The target is an HTH LytTR-type domain-containing protein from Lachnospiraceae. Its binding site spans helices, strands and loops, and the binder is an antibody Fv with a heavy chain (HC) and a light chain (LC).

Target sequence: MRVRIEIEPELPEDEVIIRCRKVEEHILKLQQMAVDSGPGDSCIALQSGDTKYYVPLAQLLFFETEGKLVQAHTADRLYLTDRKLYELEESLPGSFMRISKSTIVNLDHIYSITRNLTASSIVEFYGTAKKVYVSRNYYKALTERLGEKRRKI

Starting binder: VH: EVQLVESGGGLVQPGGSLRLSCAASGFTISRYEMHWVRQAPGKGLEWVASILVYAGGTSYADSVKGRFTISADTSKNTAYLQMNSLRAEDTAVYYCARDPVGTLFGREPTGALDYWGQGTLVTVSS VL: DIQMTQSPSSLSASVGDRVTITCRASQSIGDWLAWYQQKPGKAPKLLIYSADDLESGVPSRFSGSRSGTDFTLTISSLQPEDFATYYCQQSDHIGDPYTFGQGTKVEIK

Structure prediction before any mutation:
Amino acid sequence: MRVRIEIEPELPEDEVIIRCRKVEEHILKLQQMAVDSGPGDSCIALQSGDTKYYVPLAQLLFFETEGKLVQAHTADRLYLTDRKLYELEESLPGSFMRISKSTIVNLDHIYSITRNLTASSIVEFYGTAKKVYVSRNYYKALTERLGEKRRKI
Amino acid sequence: EVQLVESGGGLVQPGGSLRLSCAASGFTISRYEMHWVRQAPGKGLEWVASILVYAGGTSYADSVKGRFTISADTSKNTAYLQMNSLRAEDTAVYYCARDPVGTLFGREPTGALDYWGQGTLVTVSS
Amino acid sequence: DIQMTQSPSSLSASVGDRVTITCRASQSIGDWLAWYQQKPGKAPKLLIYSADDLESGVPSRFSGSRSGTDFTLTISSLQPEDFATYYCQQSDHIGDPYTFGQGTKVEIK
């Protein structure tokens, strides 16, 4: 099977074209993977009260444990999930990162980090007063990930 | 079978140095938070230091900050505690312990130390 | 810095007694508390993690509970092998150092 990527900057949207002699199971599997890998509007099912919401991942700032449950935070809302942080860590895109035993953050929303050499450091987000803490053991990894993304700014 | 074996303890003069080793088997230390906990004779447990190997982070108790350095060698599956400027109050049995970190293992972190070594005695005496 | 205040410092009990040991955190630590058993000349052994979860292989007579910043280890019917020193421990879930309680020695009456 030959595989190549053609770059056409003027395309209105990305497309996947599968050329085959006939449609067999391995071709259908490739089609399904292309559908599952589409960019953009991934959502996660979350709970608030009796209501299930389908929240875009791009709106989420962080996930944080609260007792046996996990909270998911946007700038102005709070949701719950029964998924564990380790399950979320395995399924979330690479813009999300664990920063302590209790917190996964969306790196794309971090506005500032205030370092505390003797305890946890404070992570603040654009457009909200919400904050989370990065543990001393995760601090270096977090700043390296942010430095890779933002060193030109 | 999970095992942690400490070594390198002994008698040392005040101001001296000593390096402790914690050889791990039955698991890979790169996926765990490794800890040193000490116990002075007839006293309680005191946390000393930790290393989260894959994230490169270390933490120290205030009583040892600047004098002790925790490290790990993943190729030898071994954690170390370099102890410098030793004082009489550093006299203790030093335990190595692990805290599982829930990432690729399908396990949530608990902050508990689920396996301990047998300890190695460090005596700081003139 | 989070202080763990453990009480009592020692107690005497008979086989079959119900034993209760308490630990108070100086600030909220959620459920991030563990209980350990230590016998003379041995390393500590994990009994309870996450405040009330029993470690694998630990007898069901051991249980943990939490009320706010107060944590309790209970042994429902003390056995001869349970005479030991018990420690609570808070974990560094937010960047604070790990700290242990002072210990509770359980002795034969």
């Amino acid at each position: 099977m030959r595989v190549r990527i053609e770059i056409e900057p003027e395309l209105p949207e990305d497309e996947v074209i599968i050329r085959c002699r006939k449609v067999e199971e391995h071709i259908l599997k490739l089609q399904q993977m292309a559908v599952d890998s589409g960019p953009g509007d991934s959502c996660i099912a979350l709970q608030s009260g009796d209501t299930k919401y389908y929240v875009p991942l791009a709106q989420l700032l962080f996930f944080e444990t609260e007792g046996k449950l996990v909270q998911a935070h946007t700038a102005d809302r709070l949701y719950l999930t029964d998924r564990k942080l380790y399950e979320l860590e395995e399924s979330l895109p690479g813009s999300f990162m664990r920063i302590s035993k209790s917190t996964i953050v969306n790196l794309d929303h971090i506005y500032s980090i205030t370092r505390n050499l003797t305890a946890s450091s404070i992570v603040e987000f654009y457009g909200t007063a919400k904050k989370v803490y990065v543990s001393r053991n995760y601090y270096k990894a977090l700043t390296e990930r942010l430095g890779e993304k933002r060193r030109k700014i | 079978e999970v095992q942690l074996v400490e070594s390198g303890g002994g008698l040392v003069q005040p101001g001296g140095s000593l390096r402790l080793s914690c050889a791990a088997s039955g698991f890979t230390i790169s996926r765990y938070e490794m800890h040193w906990v000490r116990q002075a004779p007839g006293k309680g447990l005191e946390w000393v230091a930790s290393i989260l190997v894959y994230a490169g982070g270390t933490s120290y108790a205030d009583s040892v900050k600047g004098r002790f350095t925790i490290s790990a060698d993943t190729s030898k599956n071994t954690a170390y505690l370099q102890m410098n400027s030793l004082r009489a109050e550093d006299t203790a049995v030093y335990y190595c312990a692990r805290d599982p970190v829930g990432t690729l293992f399908g396990r949530e972190p608990t902050g508990a130390l689920d396996y301990w070594g047998q300890g190695t005695l460090v005596t700081v005496s003139s | 810095d989070i202080q763990m205040t453990q009480s009592p410092s020692s107690l005497s009990a008979s086989v079959g007694d119900r034993v209760t040991i308490t630990c108070r955190a100086s600030q909220s630590i959620g459920d991030w508390l563990a209980w350990y058993q230590q016998k003379p000349g041995k390393a500590p052994k994990l009994l309870i993690y996450s405040a009330d979860d029993l470690e694998s292989g630990v007898p069901s007579r051991f249980s943990g509970s939490r009320s706010g910043t107060d944590f309790t280890l209970t042994i429902s019917s003390l056995q001869p092998e349970d005479f030991a020193t018990y420690y609570c421990q808070q974990s560094d879930h937010i960047g604070d150092p790990y700290t242990f309680g002072q210990g509770t020695k359980v002795e034969i009456k």

Numbering is sequential along each chain, and residues without an HC or LC label belong to the target. Every structure and outcome here is a prediction, not an experimental result. Each design is compared with its parent, the best design up to that point.

## Design 1: HC Glu33Gln

Does HC Glu33Gln improve predicted binding? No, it is a large regression. In CDR-H1, the parent's glutamate forms a salt bridge with Lys101 and a hydrogen bond to Asn137. Glutamine keeps the size but drops the charge, and the complex is no longer modelled confidently, suggesting that the salt bridge matters.

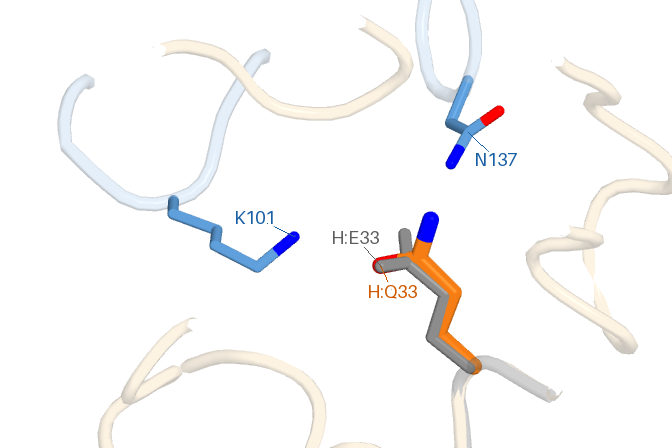
HC Glu33Gln overlaid on the parent's pose near Lys101 and Asn137, with the old side chain gray, the new orange and target residues blue. Each close-up shows one of several predicted models, with close polar atoms joined by dashes; the text goes by what most predictions agree on, which may be fewer bonds.

## Design 2: HC Arg107Glu, LC Gly95Ser

With HC Arg107Glu and LC Gly95Ser, is predicted binding stronger or weaker? Weaker. The CDR-H3 arginine only grazes Tyr86, while the CDR-L3 glycine's backbone hydrogen-bonds to Arg136. No reliable pose emerges, so neither the charge reversal nor the added side chain can be singled out.

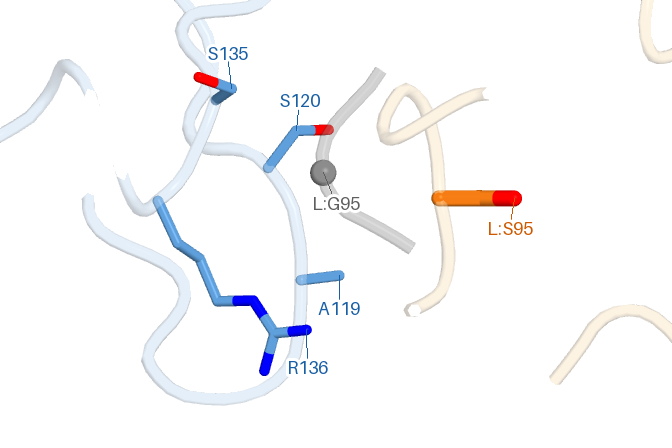
LC Gly95Ser overlaid on the parent's pose near Ala119, Ser120, Ser135 and Arg136.

## Design 3: HC Glu33Asp, LC Asp52Arg

What would you expect HC Glu33Asp and LC Asp52Arg to do to binding? Probably weaken it greatly. The first shortens the acid that reaches Lys101 and Asn137. The second, in CDR-L2, replaces a salt-bridge partner of Lys68 with a like charge. Either could explain why the pose becomes uncertain.

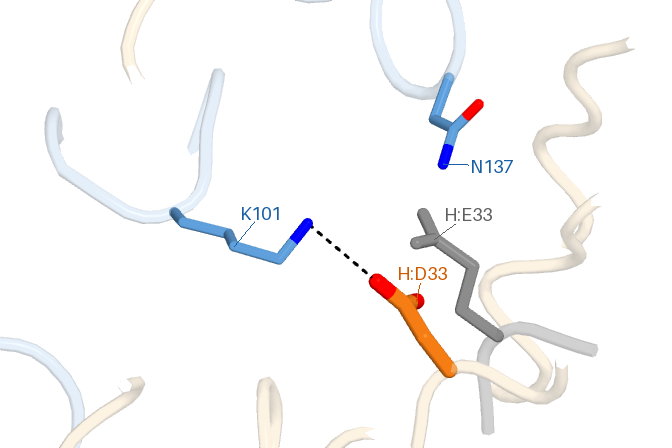
HC Glu33Asp with Lys101 and Asn137.

## Design 4: LC Ser91Tyr

Does LC Ser91Tyr improve modelled recognition of the target? No, recognition worsens sharply. This CDR-L3 serine has no steady target contact to lose, yet tyrosine leaves no dependable pose. Perhaps this parent cannot accommodate the ring.

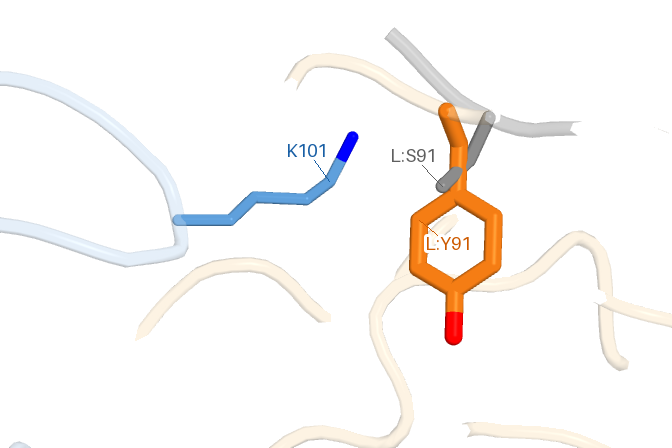
LC Ser91Tyr with Lys101.

## Design 5: HC Gly57Ala

Would HC Gly57Ala be predicted to bind less well than the parent? Yes, far less well. The CDR-H2 glycine brushes Arg136 and Asn137, and one added methyl group leaves the binder without a trustworthy placement. Space may be tight, or the loop may need a backbone shape that glycine allows.

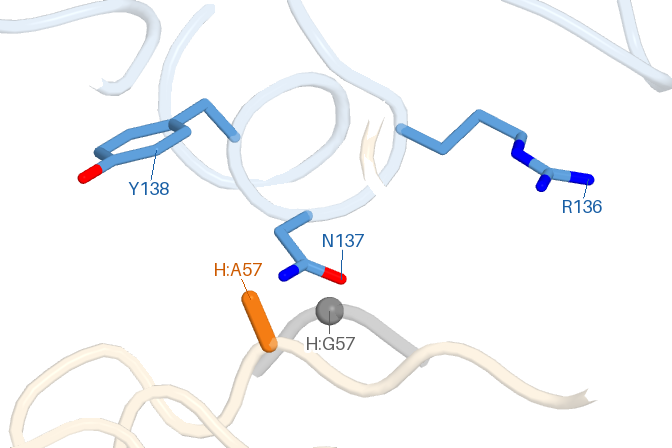
HC Gly57Ala with Arg136, Asn137 and Tyr138.

## Design 6: HC Gly57Arg

Is HC Gly57Arg an improvement in computed binding? No, a large regression. It puts a long, positive side chain near Arg136, and the pose is again unresolved. Since alanine also fares badly, losing glycine is a likelier explanation than charge alone. The starting design remains the parent.

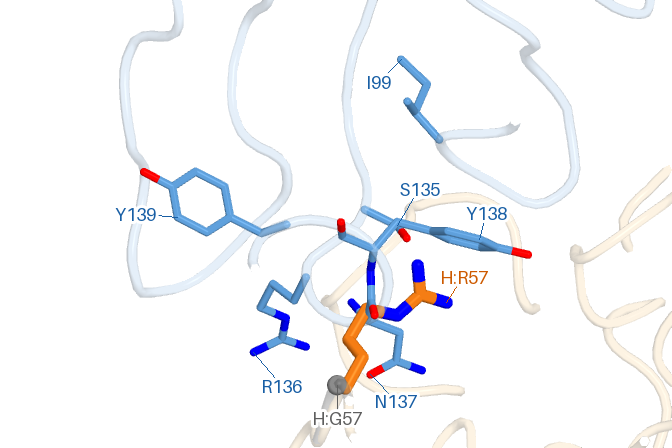
HC Gly57Arg overlaid on the parent's pose near Ile99 and Ser135 through Tyr139.

## Design 7: HC Glu108Asp, LC Pro97Ile

Do HC Glu108Asp and LC Pro97Ile make predicted binding stronger or weaker? Much stronger. In CDR-H3, aspartate keeps glutamate's salt bridge with Arg98, its packing against Leu85 and Tyr86, and its hydrogen bond to the Tyr86 backbone. It gives up packing against Lys84 but adds a hydrogen bond to the Leu85 backbone, so the shorter acid may fit these helix amides better.

In CDR-L3, isoleucine only skims Arg136, as proline does, while nearby LC Ile94 now rests against Tyr133. Either substitution could contribute, and both carry forward.

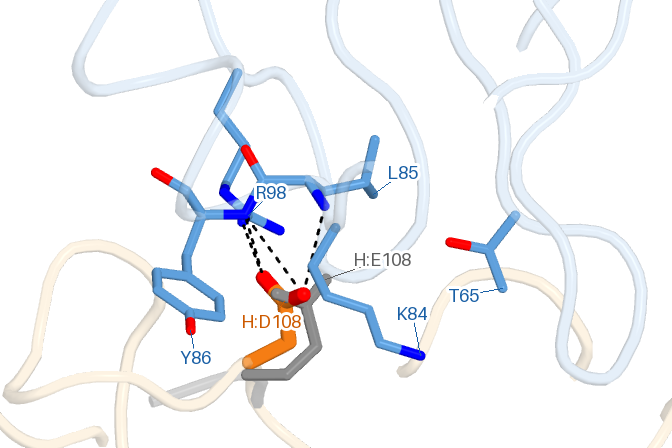
HC Glu108Asp with Thr65, Lys84, Leu85, Tyr86 and Arg98.

## Design 8: LC Ser91Tyr

What should LC Ser91Tyr do to binding in this parent? Probably strengthen it. Where serine makes no steady contact, the ring now lies against Lys101, whose long hydrocarbon stem suits an aromatic neighbour. LC His93 and LC Ile94 gain backbone hydrogen bonds with Ser120, and LC Asp96 meets Ala119. The contrast with design 4 suggests that the intervening substitutions let the ring fit. This design becomes the parent.

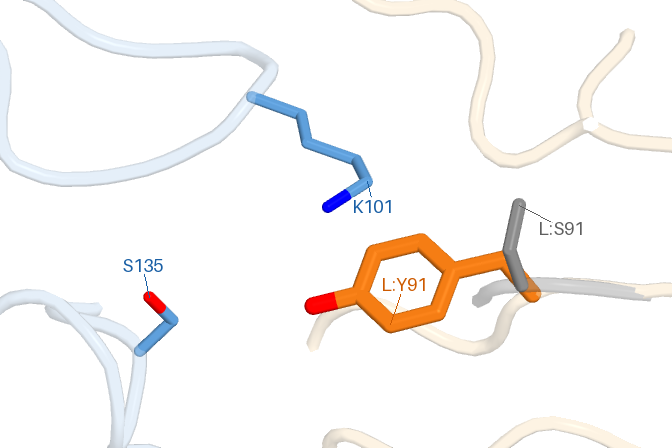
LC Ser91Tyr with Lys101 and Ser135.

## Design 9: LC Gly95Ala, LC Asp96Ser

Do LC Gly95Ala and LC Asp96Ser improve predicted recognition? No, it worsens greatly. The glycine's contacts are faint, but the aspartate nestles among Ala119, Ser120, Ser135 and Arg136, holding the last through a salt bridge and hydrogen bonds. Losing that acid plausibly explains the uncertain pose, though alanine may share the blame.

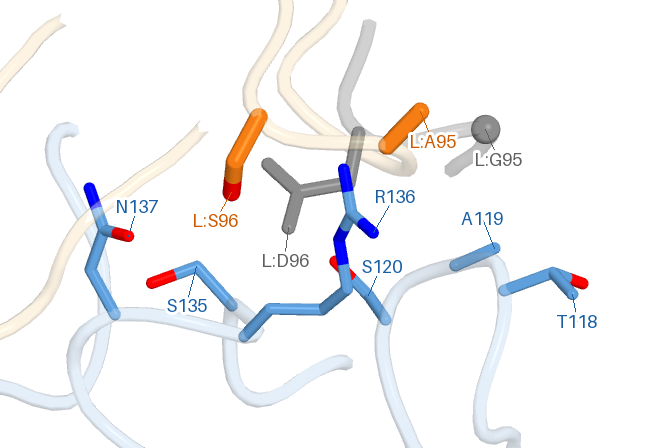
LC Asp96Ser and LC Gly95Ala with Thr118 through Ser120 and Ser135 through Asn137.

## Design 10: HC Ser50Val, LC His93Ser

With HC Ser50Val and LC His93Ser, is the binder expected to hold less well? Yes, much less well. Valine lacks the hydroxyl with which the CDR-H2 serine bonds to Asn137, and HC Glu33 and HC Ser59 lose their hydrogen bonds there too. In CDR-L3, the backbone bond from LC position 93 to Ser120 disappears. New bonds from LC Asp96 to Ser135 and Asn137 apparently do not compensate.

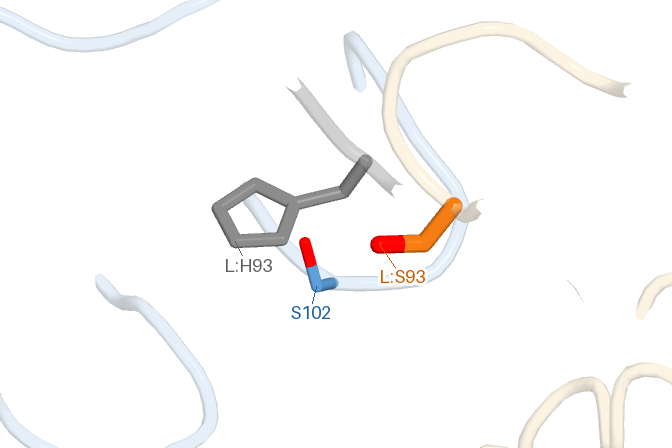
LC His93Ser with Ser102.

## Design 11: LC Gly95Ser, LC Ile97Tyr

Do LC Gly95Ser and LC Ile97Tyr represent an improvement in predicted binding? Yes, an improvement. Before and after, LC position 95 lightly touches Thr118, Ala119, Ser120 and Arg136, and LC position 97 grazes Arg136. These contacts do not explain the gain. Both CDR-L3 substitutions pass into the new parent.

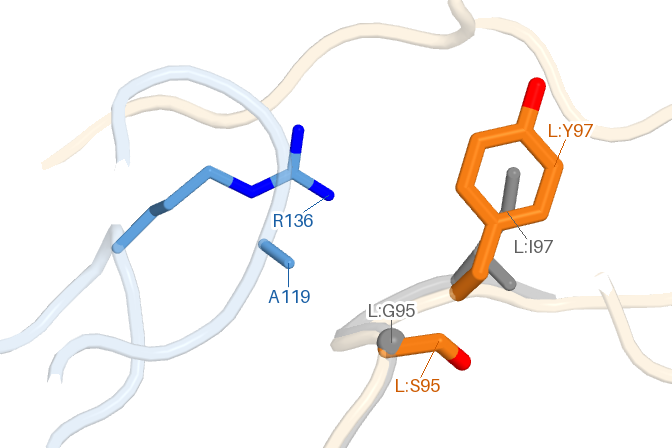
LC Gly95Ser and LC Ile97Tyr with Ala119 and Arg136.

## Design 12: HC Arg107Glu, LC Tyr97Ile

Is computed binding stronger or weaker with HC Arg107Glu and LC Tyr97Ile? Weaker. Glutamate brushes Tyr86 just as arginine does, isoleucine loses tyrosine's faint touch on Arg136, and HC Thr103 gains packing against Glu89. Such small shifts leave the cause unclear.

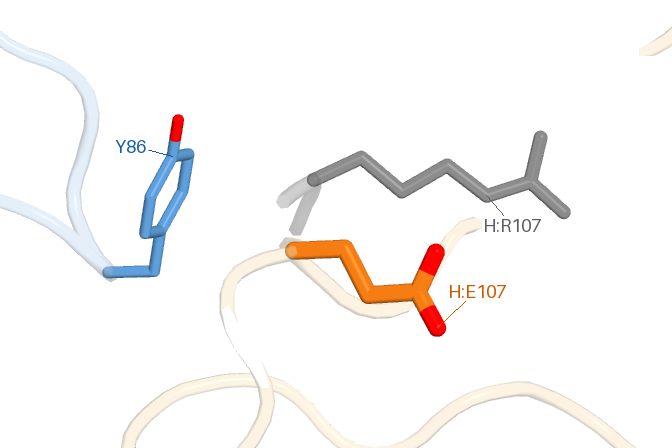
HC Arg107Glu with Tyr86, the parent overlaid on the new pose.

## Design 13: HC Arg107Gly, LC Tyr97Ile

How would you expect HC Arg107Gly and LC Tyr97Ile to affect binding? They probably weaken it greatly. Glycine still skims Tyr86 and isoleucine again lacks steady contact. Farther off, HC Ser50 and HC Thr58 lose hydrogen bonds to Asn137, and HC Lys65 approaches the like-charged Arg136. Only HC position 107 differs from design 12, so glycine seems the costlier replacement, perhaps by loosening CDR-H3.

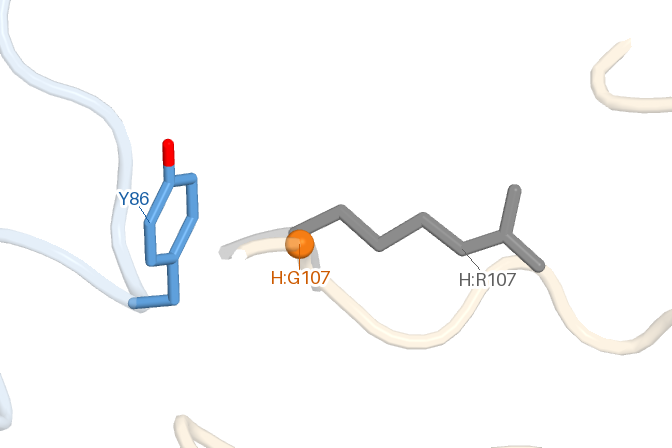
HC Arg107Gly with Tyr86, the parent overlaid on the new pose.

## Design 14: HC Gly106Thr, LC His93Ala

Do HC Gly106Thr and LC His93Ala confer better modelled recognition? No, it is far worse. The CDR-H3 threonine keeps glycine's backbone hydrogen bond to Tyr86. Alanine loses histidine's packing against Tyr133 and its backbone bond to Ser120, and LC Ile94 also leaves Tyr133. The missing ring is a plausible cause, but threonine's effect cannot be separated.

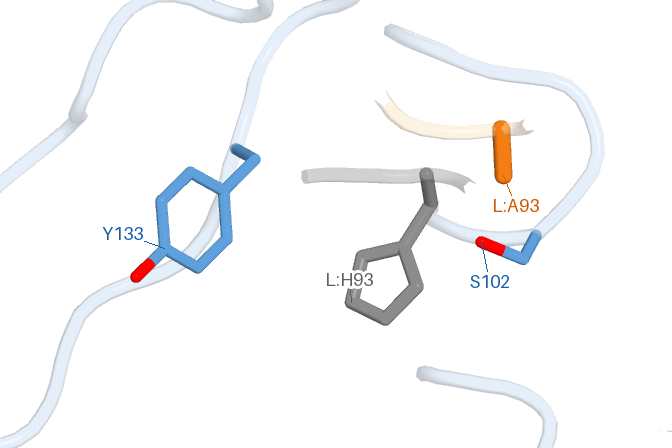
LC His93Ala with Ser102 and Tyr133.

## Design 15: HC Ala55Gly, LC Ser95Asp

Would HC Ala55Gly with LC Ser95Asp bind less well in the prediction? Yes, far less well. Aspartate turns serine's faint contacts into packing against Ala119 and hydrogen bonds with Ser120 and Arg136. In CDR-H2, however, glycine loses alanine's packing against Tyr138, while HC Thr58, HC Ser59 and HC Tyr60 lose contacts with Asn137 or Arg136. Gains on one chain seem outweighed by losses on the other.

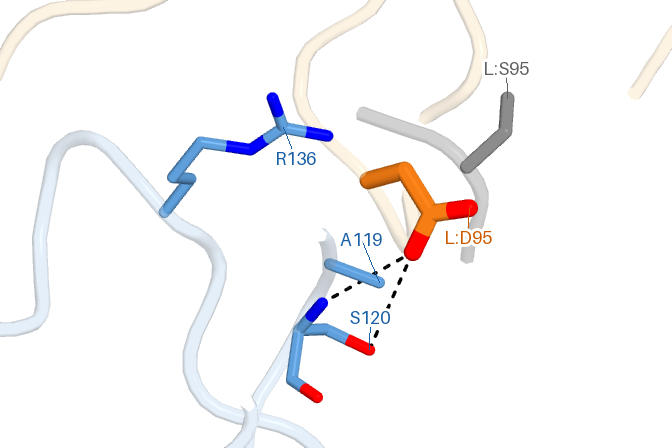
LC Ser95Asp with Ala119, Ser120 and Arg136, the parent overlaid on the new pose.

## Design 16: HC Arg107Gly, LC Asp53Gly

Do HC Arg107Gly and LC Asp53Gly improve predicted binding? No, they bring a large regression. The light touch on Tyr86 persists, but CDR-L2 loses both the aspartate's salt bridge with Lys68 and the backbone bond from LC Ser50 to that lysine. This may be costly, although HC Arg107Gly is already suspect from design 13.

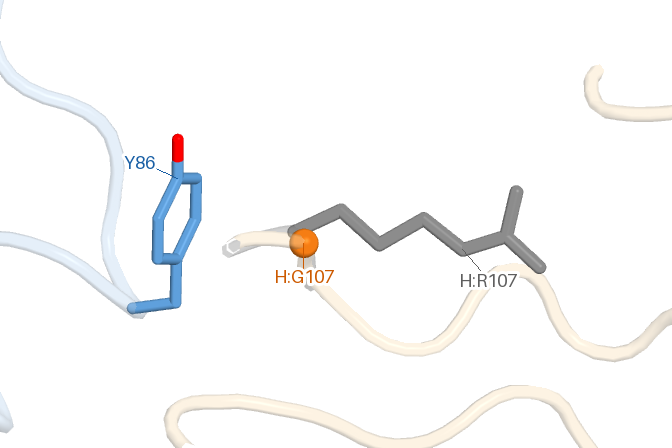
HC Arg107Gly with Tyr86, the parent overlaid on the new pose.

## Design 17: HC Ser50Arg, HC Leu52Thr

Which word fits the expected binding with HC Ser50Arg and HC Leu52Thr, stronger or weaker? Weaker, by a wide margin. In the parent's CDR-H2, serine hydrogen-bonds to Asn137 and leucine sits against Asn137 and Tyr138. Arginine may crowd the site and threonine offers less hydrophobic surface, but the pose is too uncertain to tell which matters.

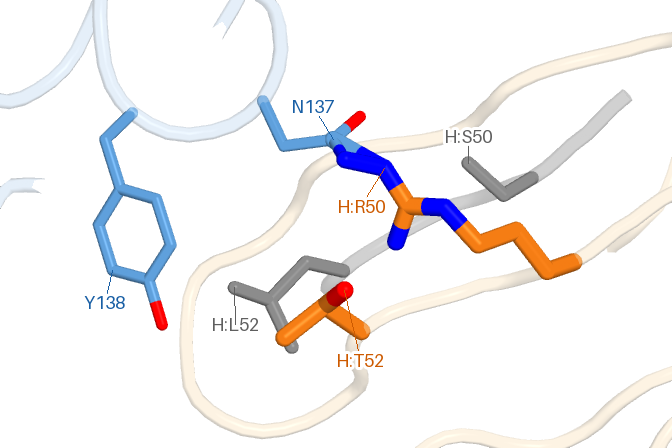
HC Leu52Thr and HC Ser50Arg with Asn137 and Tyr138.

## What the target wants

Design 11 is the best overall, with a confidently modelled interface and much better predicted binding than the start. It carries HC Glu108Asp and LC Ser91Tyr, Gly95Ser and Pro97Tyr.

Final binder: VH: EVQLVESGGGLVQPGGSLRLSCAASGFTISRYEMHWVRQAPGKGLEWVASILVYAGGTSYADSVKGRFTISADTSKNTAYLQMNSLRAEDTAVYYCARDPVGTLFGRDPTGALDYWGQGTLVTVSS VL: DIQMTQSPSSLSASVGDRVTITCRASQSIGDWLAWYQQKPGKAPKLLIYSADDLESGVPSRFSGSRSGTDFTLTISSLQPEDFATYYCQQYDHISDYYTFGQGTKVEIK

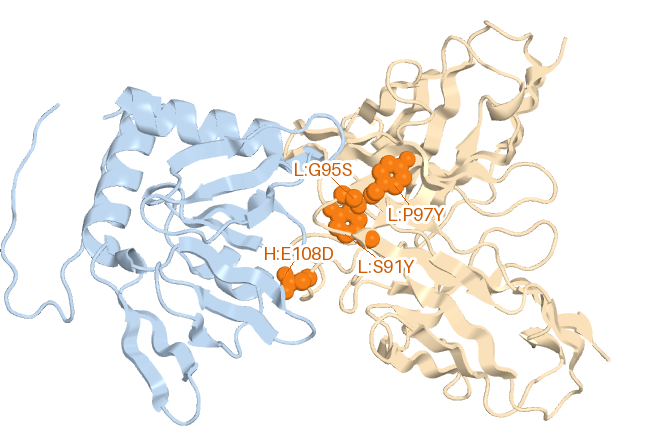
The final complex, with the target pale blue, the binder pale orange and side chains that differ from the start as orange spheres.

The predictions favor acids facing the target's basic residues: HC Glu33 at Lys101, HC Asp108 at Arg98 and the Leu85 and Tyr86 backbone, LC Asp96 at Arg136, and LC Asp52 and Asp53 at Lys68. Around Asn137 they favor HC Gly57 and the small hydroxyl side chains of HC Ser50 and Ser59, with hydrophobic HC Leu52 and Ala55 against Tyr138. LC His93 and Ile94 cover Tyr133, and LC Trp32, Tyr91 and Tyr98 surround Lys101, though LC Tyr91 helps only after other changes.

The predictions most clearly disfavor neutralizing HC Glu33 or replacing HC Gly57. Paired substitutions also argue, less directly, against removing the other acids, replacing HC Arg107 or LC His93, or gaining contacts elsewhere at the expense of the hydrogen bonds around Asn137.